# Designing a nanobody against a putative quinol monooxygenase

The target is a putative quinol monooxygenase from Actinomyces massiliensis.

Target sequence: MITIVATFSIPEDNRERFIELAHRLAAGSRAEAGNASYRFVISREDAGVFAFIEEWADTAAVDSHNASEHFTALVPRMVELSDSAPVITQYEEV

Starting nanobody, numbered sequentially along the chain: QVQLVESGGGLVQVGGSLRLSCVVSGSVPFFYDAGWYRQAPGKRREMVADIDWKGKTKYAGSVKGRFTISRDNAKKTSYLQMNNVKPEDTGVYYCRLYQNNQYWGQGTQVTVSS

The two are predicted to dock like this:
């Protein structure tokens, strides 16, 4: 099981559009066979900071997700709305 | 540790095409700034093409319309497609990654011959 935390910083004018794209990404990602969980969340401390908290079965599931149509079609548009480079970090349970 | 490995260099005829690849290994952000530079003998290293973390590209005037930079973030690989090459394109091509620090590959030789 691989946990991914992907964090985005979004300026106010772009948030409504970002949220729309994020919901579409989450819906597509949850439909993938290797996805155990895919949550879209907002920071309680900074209204411009959003995260995806993701659980994937294995490395092959993560690779498939990164190559998927919904990832490759939507993520570049979400990146364009960002005011800094999004941070993607992967974890394994210990 | 970040390492950059270029490939795809070699001999190419004037007017031909060549594609360079740069594979990044180590701890690097999924969204990163990348570029390609070149150095001819006796000259300074010059920028050829850049692609930023948003995917926005910039080109040296001498290669604009002939070269295309691209990147595959999932594979941590950047590419330089070189079309309609000219003798002045001869040199050692270096990939560059810029984030917190500047990282360079060891270079790949491109030689344009008639």
């Amino acid at each position: 099981m691989i946990t991914i935390v992907a964090t985005f910083s979004i300026p106010e004018d772009n948030r409504e559009r970002f949220i729309e794209l994020a919901h579409r990404l989450a819906a597509g990602s949850r439909a993938e066979a290797g996805n155990a969980s895919y949550r879209f969340v907002i920071s309680r401390e900074d209204a411009g900071v959003f995260a995806f908290i993701e659980e994937w079965a294995d490395t092959a599931a993560v690779d498939s997700h990164n190559a998927s149509e919904h990832f490759t079609a939507l993520v570049p548009r979400m990146v364009e709305l960002s005011d800094s480079a999004p941070v993607i970090t992967q974890y394994e349970e210990v | 540790q970040v390492q950059l490995v270029e490939s795809g260099g070699g001999l190419v005829q004037v007017g031909g095409s060549l594609r360079l690849s740069c594979v990044v290994s180590g701890s690097v952000p999924f969204f990163y700034d990348a570029g390609w530079y070149r150095q001819a003998p006796g000259k300074r290293r010059e920028m050829v093409a850049d692609i930023d973390w948003k995917g926005k590209t910039k080109y040296a005037g001498s290669v604009k319309g002939r070269f295309t930079i691209s990147r595959d973030n999932a594979k941590k690989t950047s590419y330089l497609q070189m079309n309609n090459v000219k003798p002045e394109d001869t040199g050692v091509y270096y990939c560059r990654l810029y984030q917190n620090n500047q990282y360079w590959g060891q270079g790949t030789q491109v030689t344009v011959s008639s």

All structures and outcomes here are computed predictions, not measurements.

1. The nanobody's Phe30 and Phe31, in CDR1, have no known contacts, since the starting design has no reliable pose. Is the Phe30→Leu, Phe31→Arg variant predicted to bind more tightly? No, less tightly. It also lacks a reliable pose, so contacts cannot explain the loss. The starting design remains the current lead.

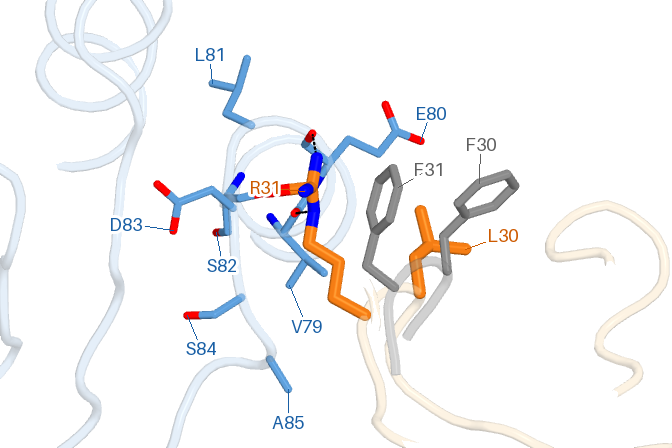
Phe30→Leu and Phe31→Arg near target residues Val79 to Ala85, with the old binder laid onto the new pose; old side chains are gray, new ones orange and target residues blue. The close-ups each come from a single predicted structure, whose polar contacts are dashed; only those that persist from model to model count as bonds in the text.

2. What is the predicted net effect of Phe31→Gly with Lys54→Pro in CDR2, again with no known contacts to go on? A net loss in binding, and still no settled pose. Glycine loosens a backbone and proline restricts it, so either might disturb its loop. Neither is kept.

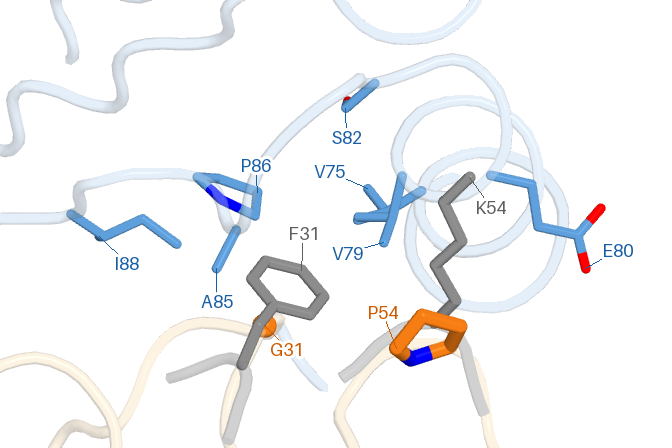
Phe31→Gly and Lys54→Pro, with target residues including Val79, Glu80 and Pro86.

3. Only variants predicted to improve binding go forward. Does Phe30→Tyr with Phe31→Tyr, adding a hydroxyl to each unplaced ring, qualify? It doesn't; predicted binding goes down. The pose stays uncertain, leaving no structural explanation.

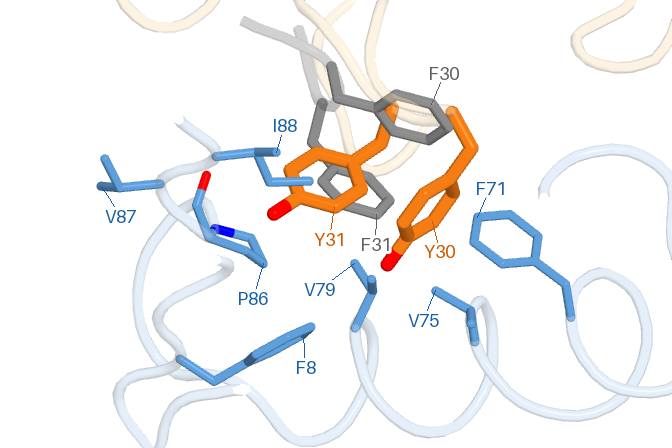
Phe30→Tyr and Phe31→Tyr, with target residues including Phe71, Val75 and Ile88.

4. Is Phe30→Met with Trp53→Phe, at two positions without established contacts, favourable or unfavourable for predicted binding? Strongly favourable, and this becomes the current lead. A credible pose appears, with Met30 against the target's Phe71 and Ile88. Phe53, in CDR2, lies on the target's helical Val79 and the loop from Ser82 to Pro86. Flexible methionine may mould itself to the hydrophobic pair, and the smaller ring may fit the loop better, but the credit cannot be divided.

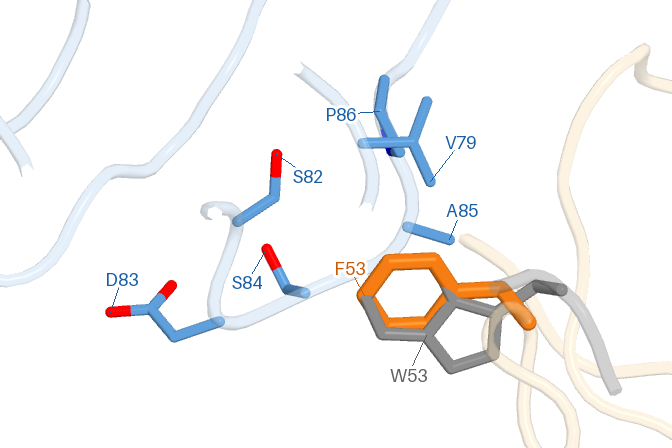
Trp53→Phe, with the target's Val79 and Ser82 to Pro86.

5. In the current lead, Phe31 rests on the target's Val79, Ala85, Pro86 and Ile88, and Phe53 covers Val79 and the loop. Is the Phe31→Met, Phe53→Lys variant expected to bind more tightly? No, far less tightly, and it is dropped. The pose is no longer reliable, plausibly because two flat rings give way to flexible chains, one bringing a charge to largely nonpolar contacts.

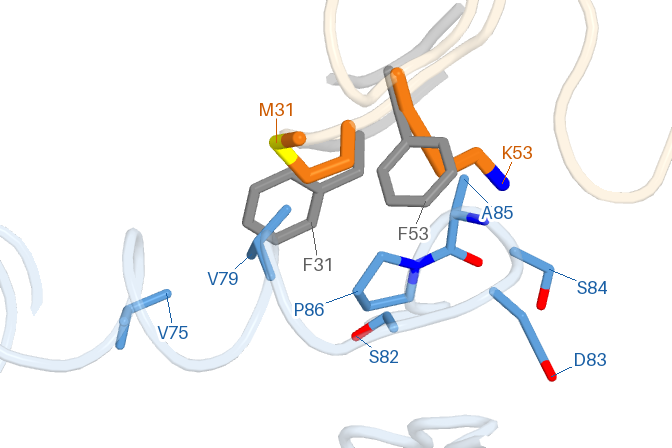
Phe31→Met and Phe53→Lys laid onto the earlier pose, with target residues including Val75, Val79 and Pro86.

6. Phe53 lies along the target loop, while Asn100, in CDR3, only grazes the target's Val87. What is the computed net effect of Phe53→His with Asn100→Val? A large loss, so the current lead stands. No dependable pose remains. Histidine's smaller, more polar ring may be a poor stand-in for phenylalanine, though the valine could also contribute.

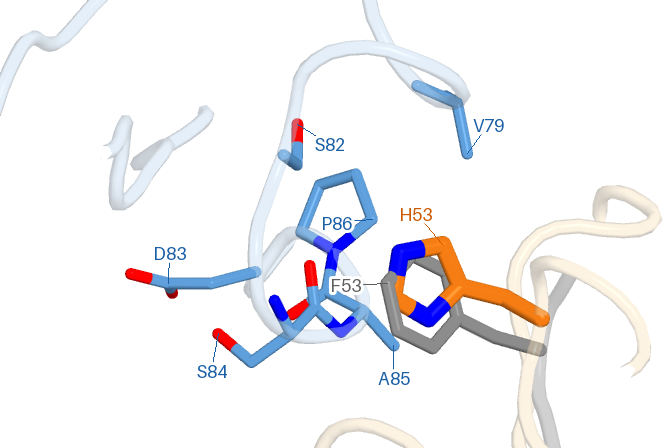
Phe53→His, with the target's Val79 and Ser82 to Pro86.

7. Phe31 and Phe53 share the target's Val79, Ala85 and Pro86, and the nanobody's Tyr32 brushes Ala85. Does the combination of Phe31→Asn, Tyr32→Leu and Phe53→Tyr earn a place? It doesn't; predicted binding falls steeply and the pose becomes uncertain. Asparagine probably gives up hydrophobic packing at 31. With three substitutions together, this does not show whether tyrosine alone would be tolerated at 53.

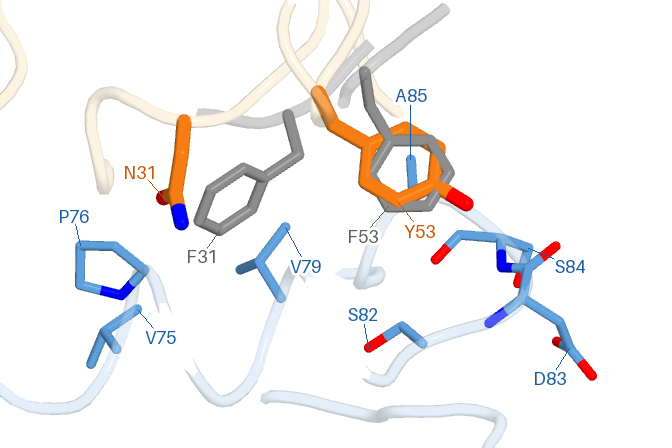
Phe31→Asn and Phe53→Tyr, with target residues including Val75, Val79 and Ala85.

8. Take the same three residues, all meeting at the target's Ala85. Is the set Phe31→Tyr, Tyr32→Asn and Phe53→Met favourable in the prediction? Very unfavourable, and it is discarded. The nanobody has no convincing placement. Keeping a ring at 31 and a nonpolar chain at 53 is not enough here, which suggests that exact shape matters.

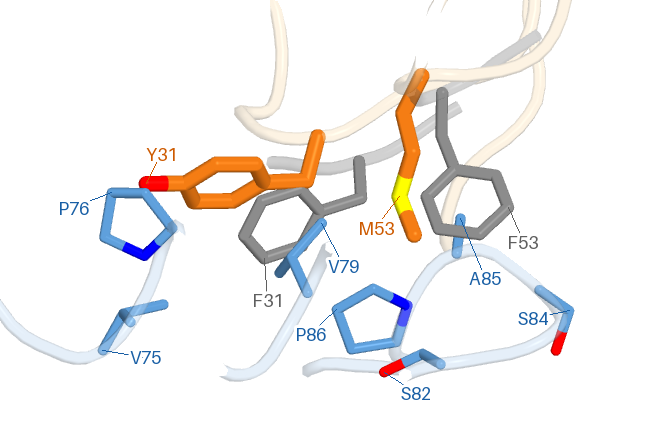
Phe31→Tyr and Phe53→Met, with target residues including Val75, Val79 and Pro86.

9. The nanobody's Thr57 has no steady target contact, while its Gln99 hydrogen-bonds to the backbone of the target's Pro86 and leans on Val87. Is the Thr57→Ile, Gln99→Asn variant predicted to bind more tightly? Yes, more tightly, and it becomes the current lead. Asn99 keeps the hydrogen bond but not the Val87 contact, Ile57 stays off the target, and Phe31 loses touch with the target's Ala85. The shorter amide may hold the bond with less freedom to move, but the contacts alone do not explain the gain.

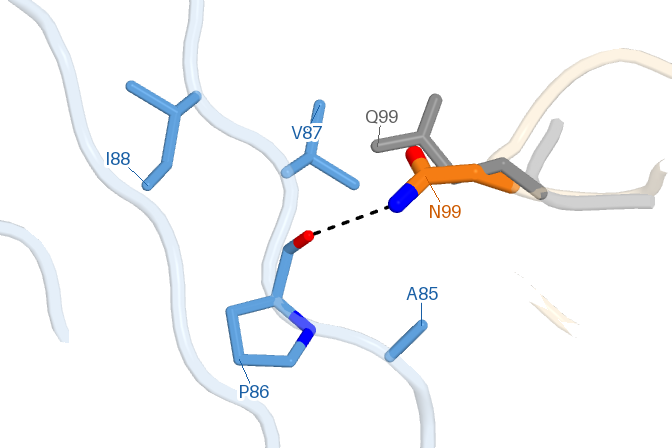
Gln99→Asn, with the target's Ala85 to Ile88.

10. Phe31 now touches the target's Val79, Pro86 and Ile88, and Tyr32 skims Ala85. The nanobody's Lys54 sits against Val79 and Glu80 and hydrogen-bonds to the backbone of Glu80 and Ser82. What net effect is predicted for Phe31→Gly, Tyr32→Asp and Lys54→Asn? A large loss, and none is kept. The pose is no longer trustworthy. Glycine leaves no side chain to pack, and asparagine probably lacks lysine's reach.

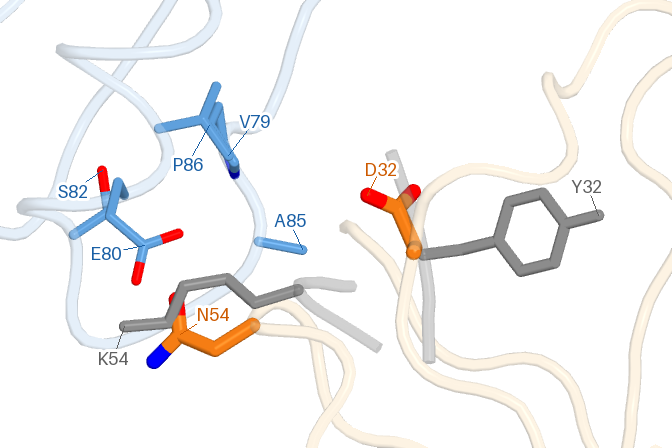
Phe31→Gly is accompanied here by Tyr32→Asp and Lys54→Asn, the two shown laid onto the earlier pose with target residues including Glu80, Ser82 and Ala85.

11. Tyr32 makes only glancing contact with the target's Ala85, whereas Phe53 spans the loop. Does Tyr32→Phe with Phe53→Asn qualify to go forward? It doesn't; computed binding drops sharply, with no reliable pose. Removing a peripheral hydroxyl is a mild change, so the lost ring at 53 is the likelier cause.

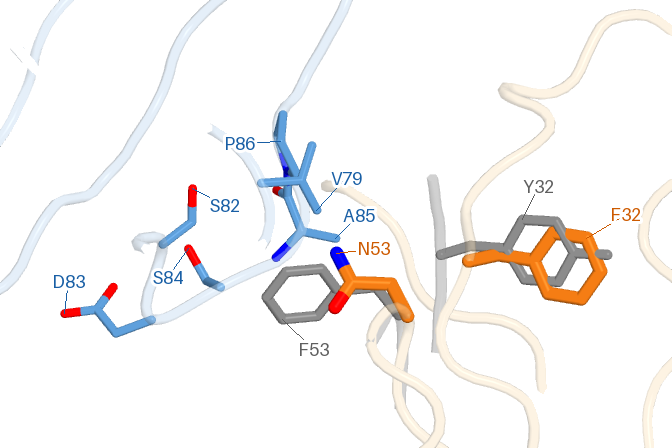
Tyr32→Phe and Phe53→Asn laid onto the earlier pose, with the target's Val79 and Ser82 to Pro86.

12. The nanobody's Ala34, Tyr98 and Asn101 make no steady contact with the target. Are Ala34→Gly, Tyr98→Glu and Asn101→Arg together favourable for predicted binding? Favourable, and all three enter the current lead. The new residues also stay off the target, but Phe31 gains contact with the target's Val75 while Lys54 leaves Val79. The benefit is probably indirect, perhaps a shift in how the binding loops sit, and cannot be assigned to one substitution.

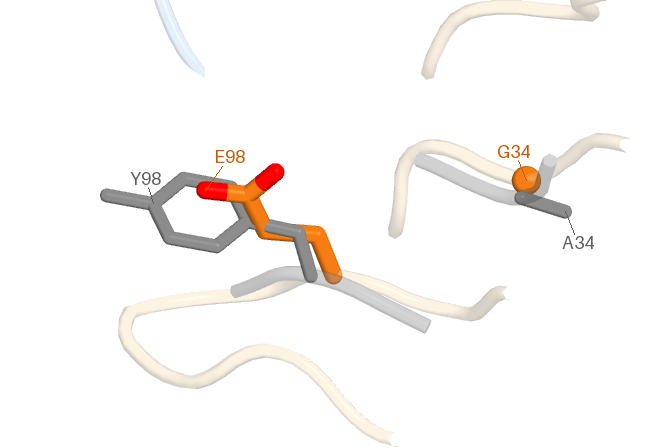
Ala34→Gly and Tyr98→Glu, with no target residue close enough to be drawn.

13. Phe31 lies on the target's Val75, Val79, Pro86 and Ile88, Phe53 covers the loop, and Asn99 bonds to Pro86. Is a variant with Phe31→Val, Phe53→Trp and Asn99→Leu modelled to bind more tightly? No, much less tightly, so it is set aside. Its placement is uncertain, although all three new residues are hydrophobic. Valine may be too small and tryptophan too bulky, and leucine's side chain cannot hydrogen-bond.

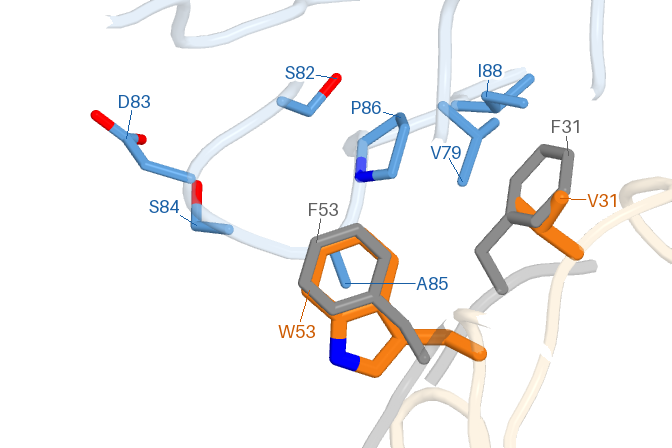
Phe31→Val and Phe53→Trp, with target residues including Val79, Pro86 and Ile88.

14. With Phe31 on that nonpolar patch and Asn99 bonded to the target's backbone, what is the expected net effect of Phe31→Asp and Asn99→Ser? A heavy loss, leaving the current lead in place. No firm pose survives, even with Phe53 intact. Burying a carboxylate among the target's valines and isoleucine would be costly, and serine may fall short of Pro86.

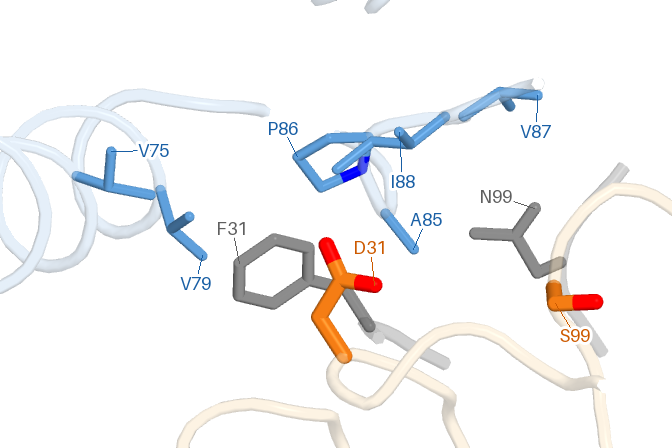
Phe31→Asp and Asn99→Ser laid onto the earlier pose, with target residues including Val75, Pro86 and Ile88.

15. Phe53 and Asn99 both touch the target's Pro86, one by packing and one by a hydrogen bond. Does Phe53→Leu with Asn99→Asp make the cut? It doesn't; predicted binding goes far down and the pose is unresolved. Leucine lacks a broad, flat face. Aspartate matches asparagine in size, but its side chain cannot donate a hydrogen bond to a backbone carbonyl. Either could be responsible.

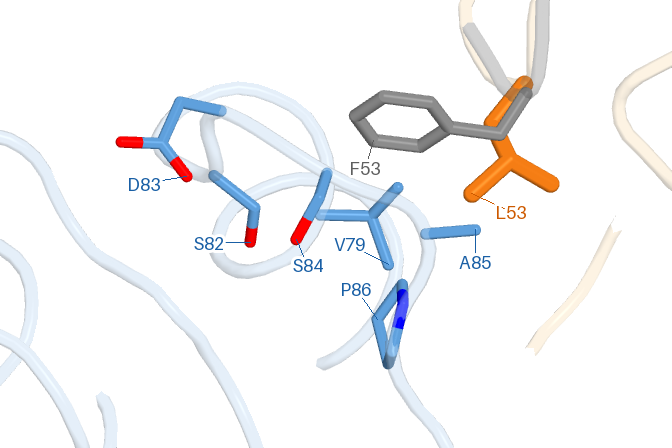
Phe53→Leu laid onto the earlier pose, with the target's Val79 and Ser82 to Pro86.

16. Beside Phe53 on the loop, Lys54 touches the target's Glu80 and bonds to the backbone of Glu80 and Ser82. Is Phe53→Trp with Lys54→Glu computed to be favourable? Strongly unfavourable, and both are rejected. The variant has no dependable pose. Glutamate would put negative charge near the target's Glu80 and backbone carbonyls, while tryptophan restores the bulk of the starting design.

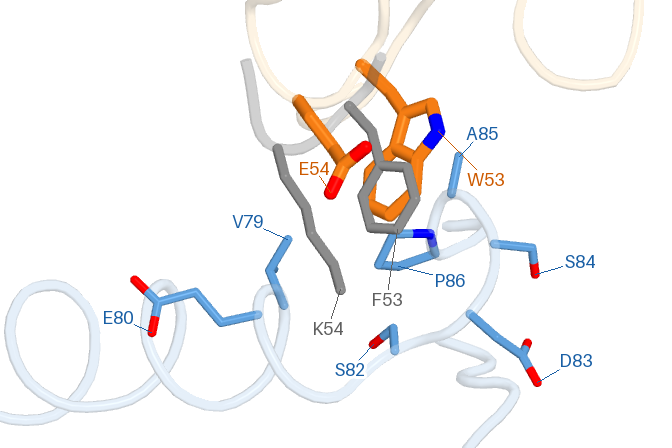
Phe53→Trp and Lys54→Glu, with target residues including Val79, Glu80 and Ser82.

17. Phe53 still packs along the target loop, and Asn99 still bonds to Pro86. Is the Phe53→Leu, Asn99→Tyr variant predicted to bind more tightly? No, far less tightly, and it is not kept. Again the pose is unreliable. Tyrosine may be too large to replace the amide, but Leu53, shared with round 15, could account for both losses.

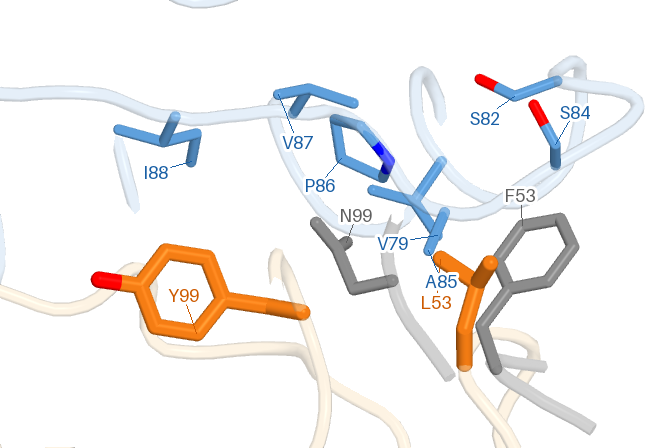
Phe53→Leu and Asn99→Tyr, with target residues including Val79, Pro86 and Val87.

18. Neither Pro29 nor Lys58 of the nanobody steadily touches the target. What is the predicted net effect of Pro29→Ile with Lys58→Thr? A large loss, so the current lead is retained. The new residues make no steady contacts either, so contacts do not explain it. One possibility is that proline holds CDR1 in a shape that presents Met30 and Phe31.

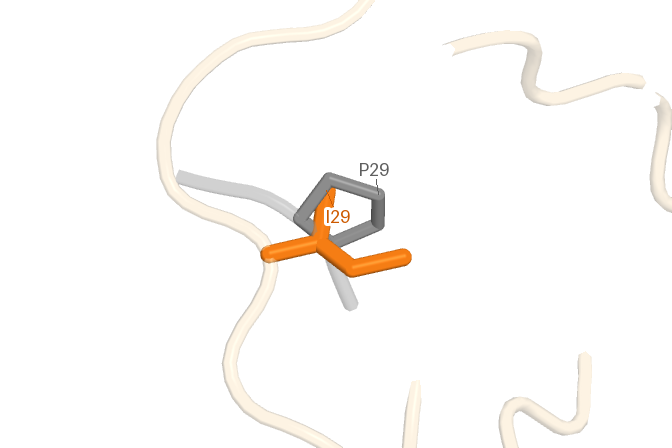
Pro29→Ile, with no target residue close enough to be drawn.

The best design overall is the one from round 12, carrying Phe30→Met, Ala34→Gly, Trp53→Phe, Thr57→Ile, Tyr98→Glu, Gln99→Asn and Asn101→Arg. It is predicted to bind far better than the start, with moderate confidence in its interface.

Final sequence: QVQLVESGGGLVQVGGSLRLSCVVSGSVPMFYDGGWYRQAPGKRREMVADIDFKGKIKYAGSVKGRFTISRDNAKKTSYLQMNNVKPEDTGVYYCRLENNRQYWGQGTQVTVSS

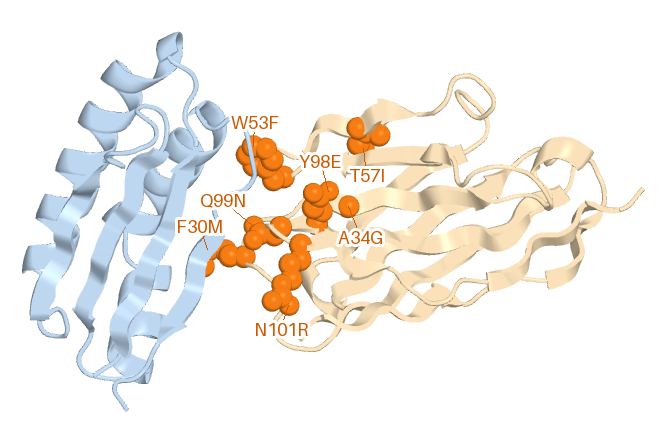
The final complex, with the target pale blue, the nanobody pale orange and side chains that differ from the start as orange spheres.

The predictions favour a hydrophobic core with polar contacts to the target's backbone. The core is the nanobody's Met30 on the target's Phe71 and Ile88, Phe31 on Val75, Val79, Pro86 and Ile88, and Phe53 on Val79 and the Ser82 to Pro86 loop. That suggests a flexible nonpolar chain at 30 and plain phenyl rings at 31 and 53.

Around the core, the predictions favour a long, positive hydrogen-bond donor like Lys54 by the target's Glu80 and Ser82, and a small amide like Asn99 at Pro86. The nanobody's Asn100 adds packing against the target's Val87.

They argue against charged, polar or differently sized replacements for the two rings, and against acidic residues at 54 or 99. They also advise caution with Pro29 and Lys58, although neither steadily touches the target. Every round changed several residues at once, so these preferences are inferred from combinations.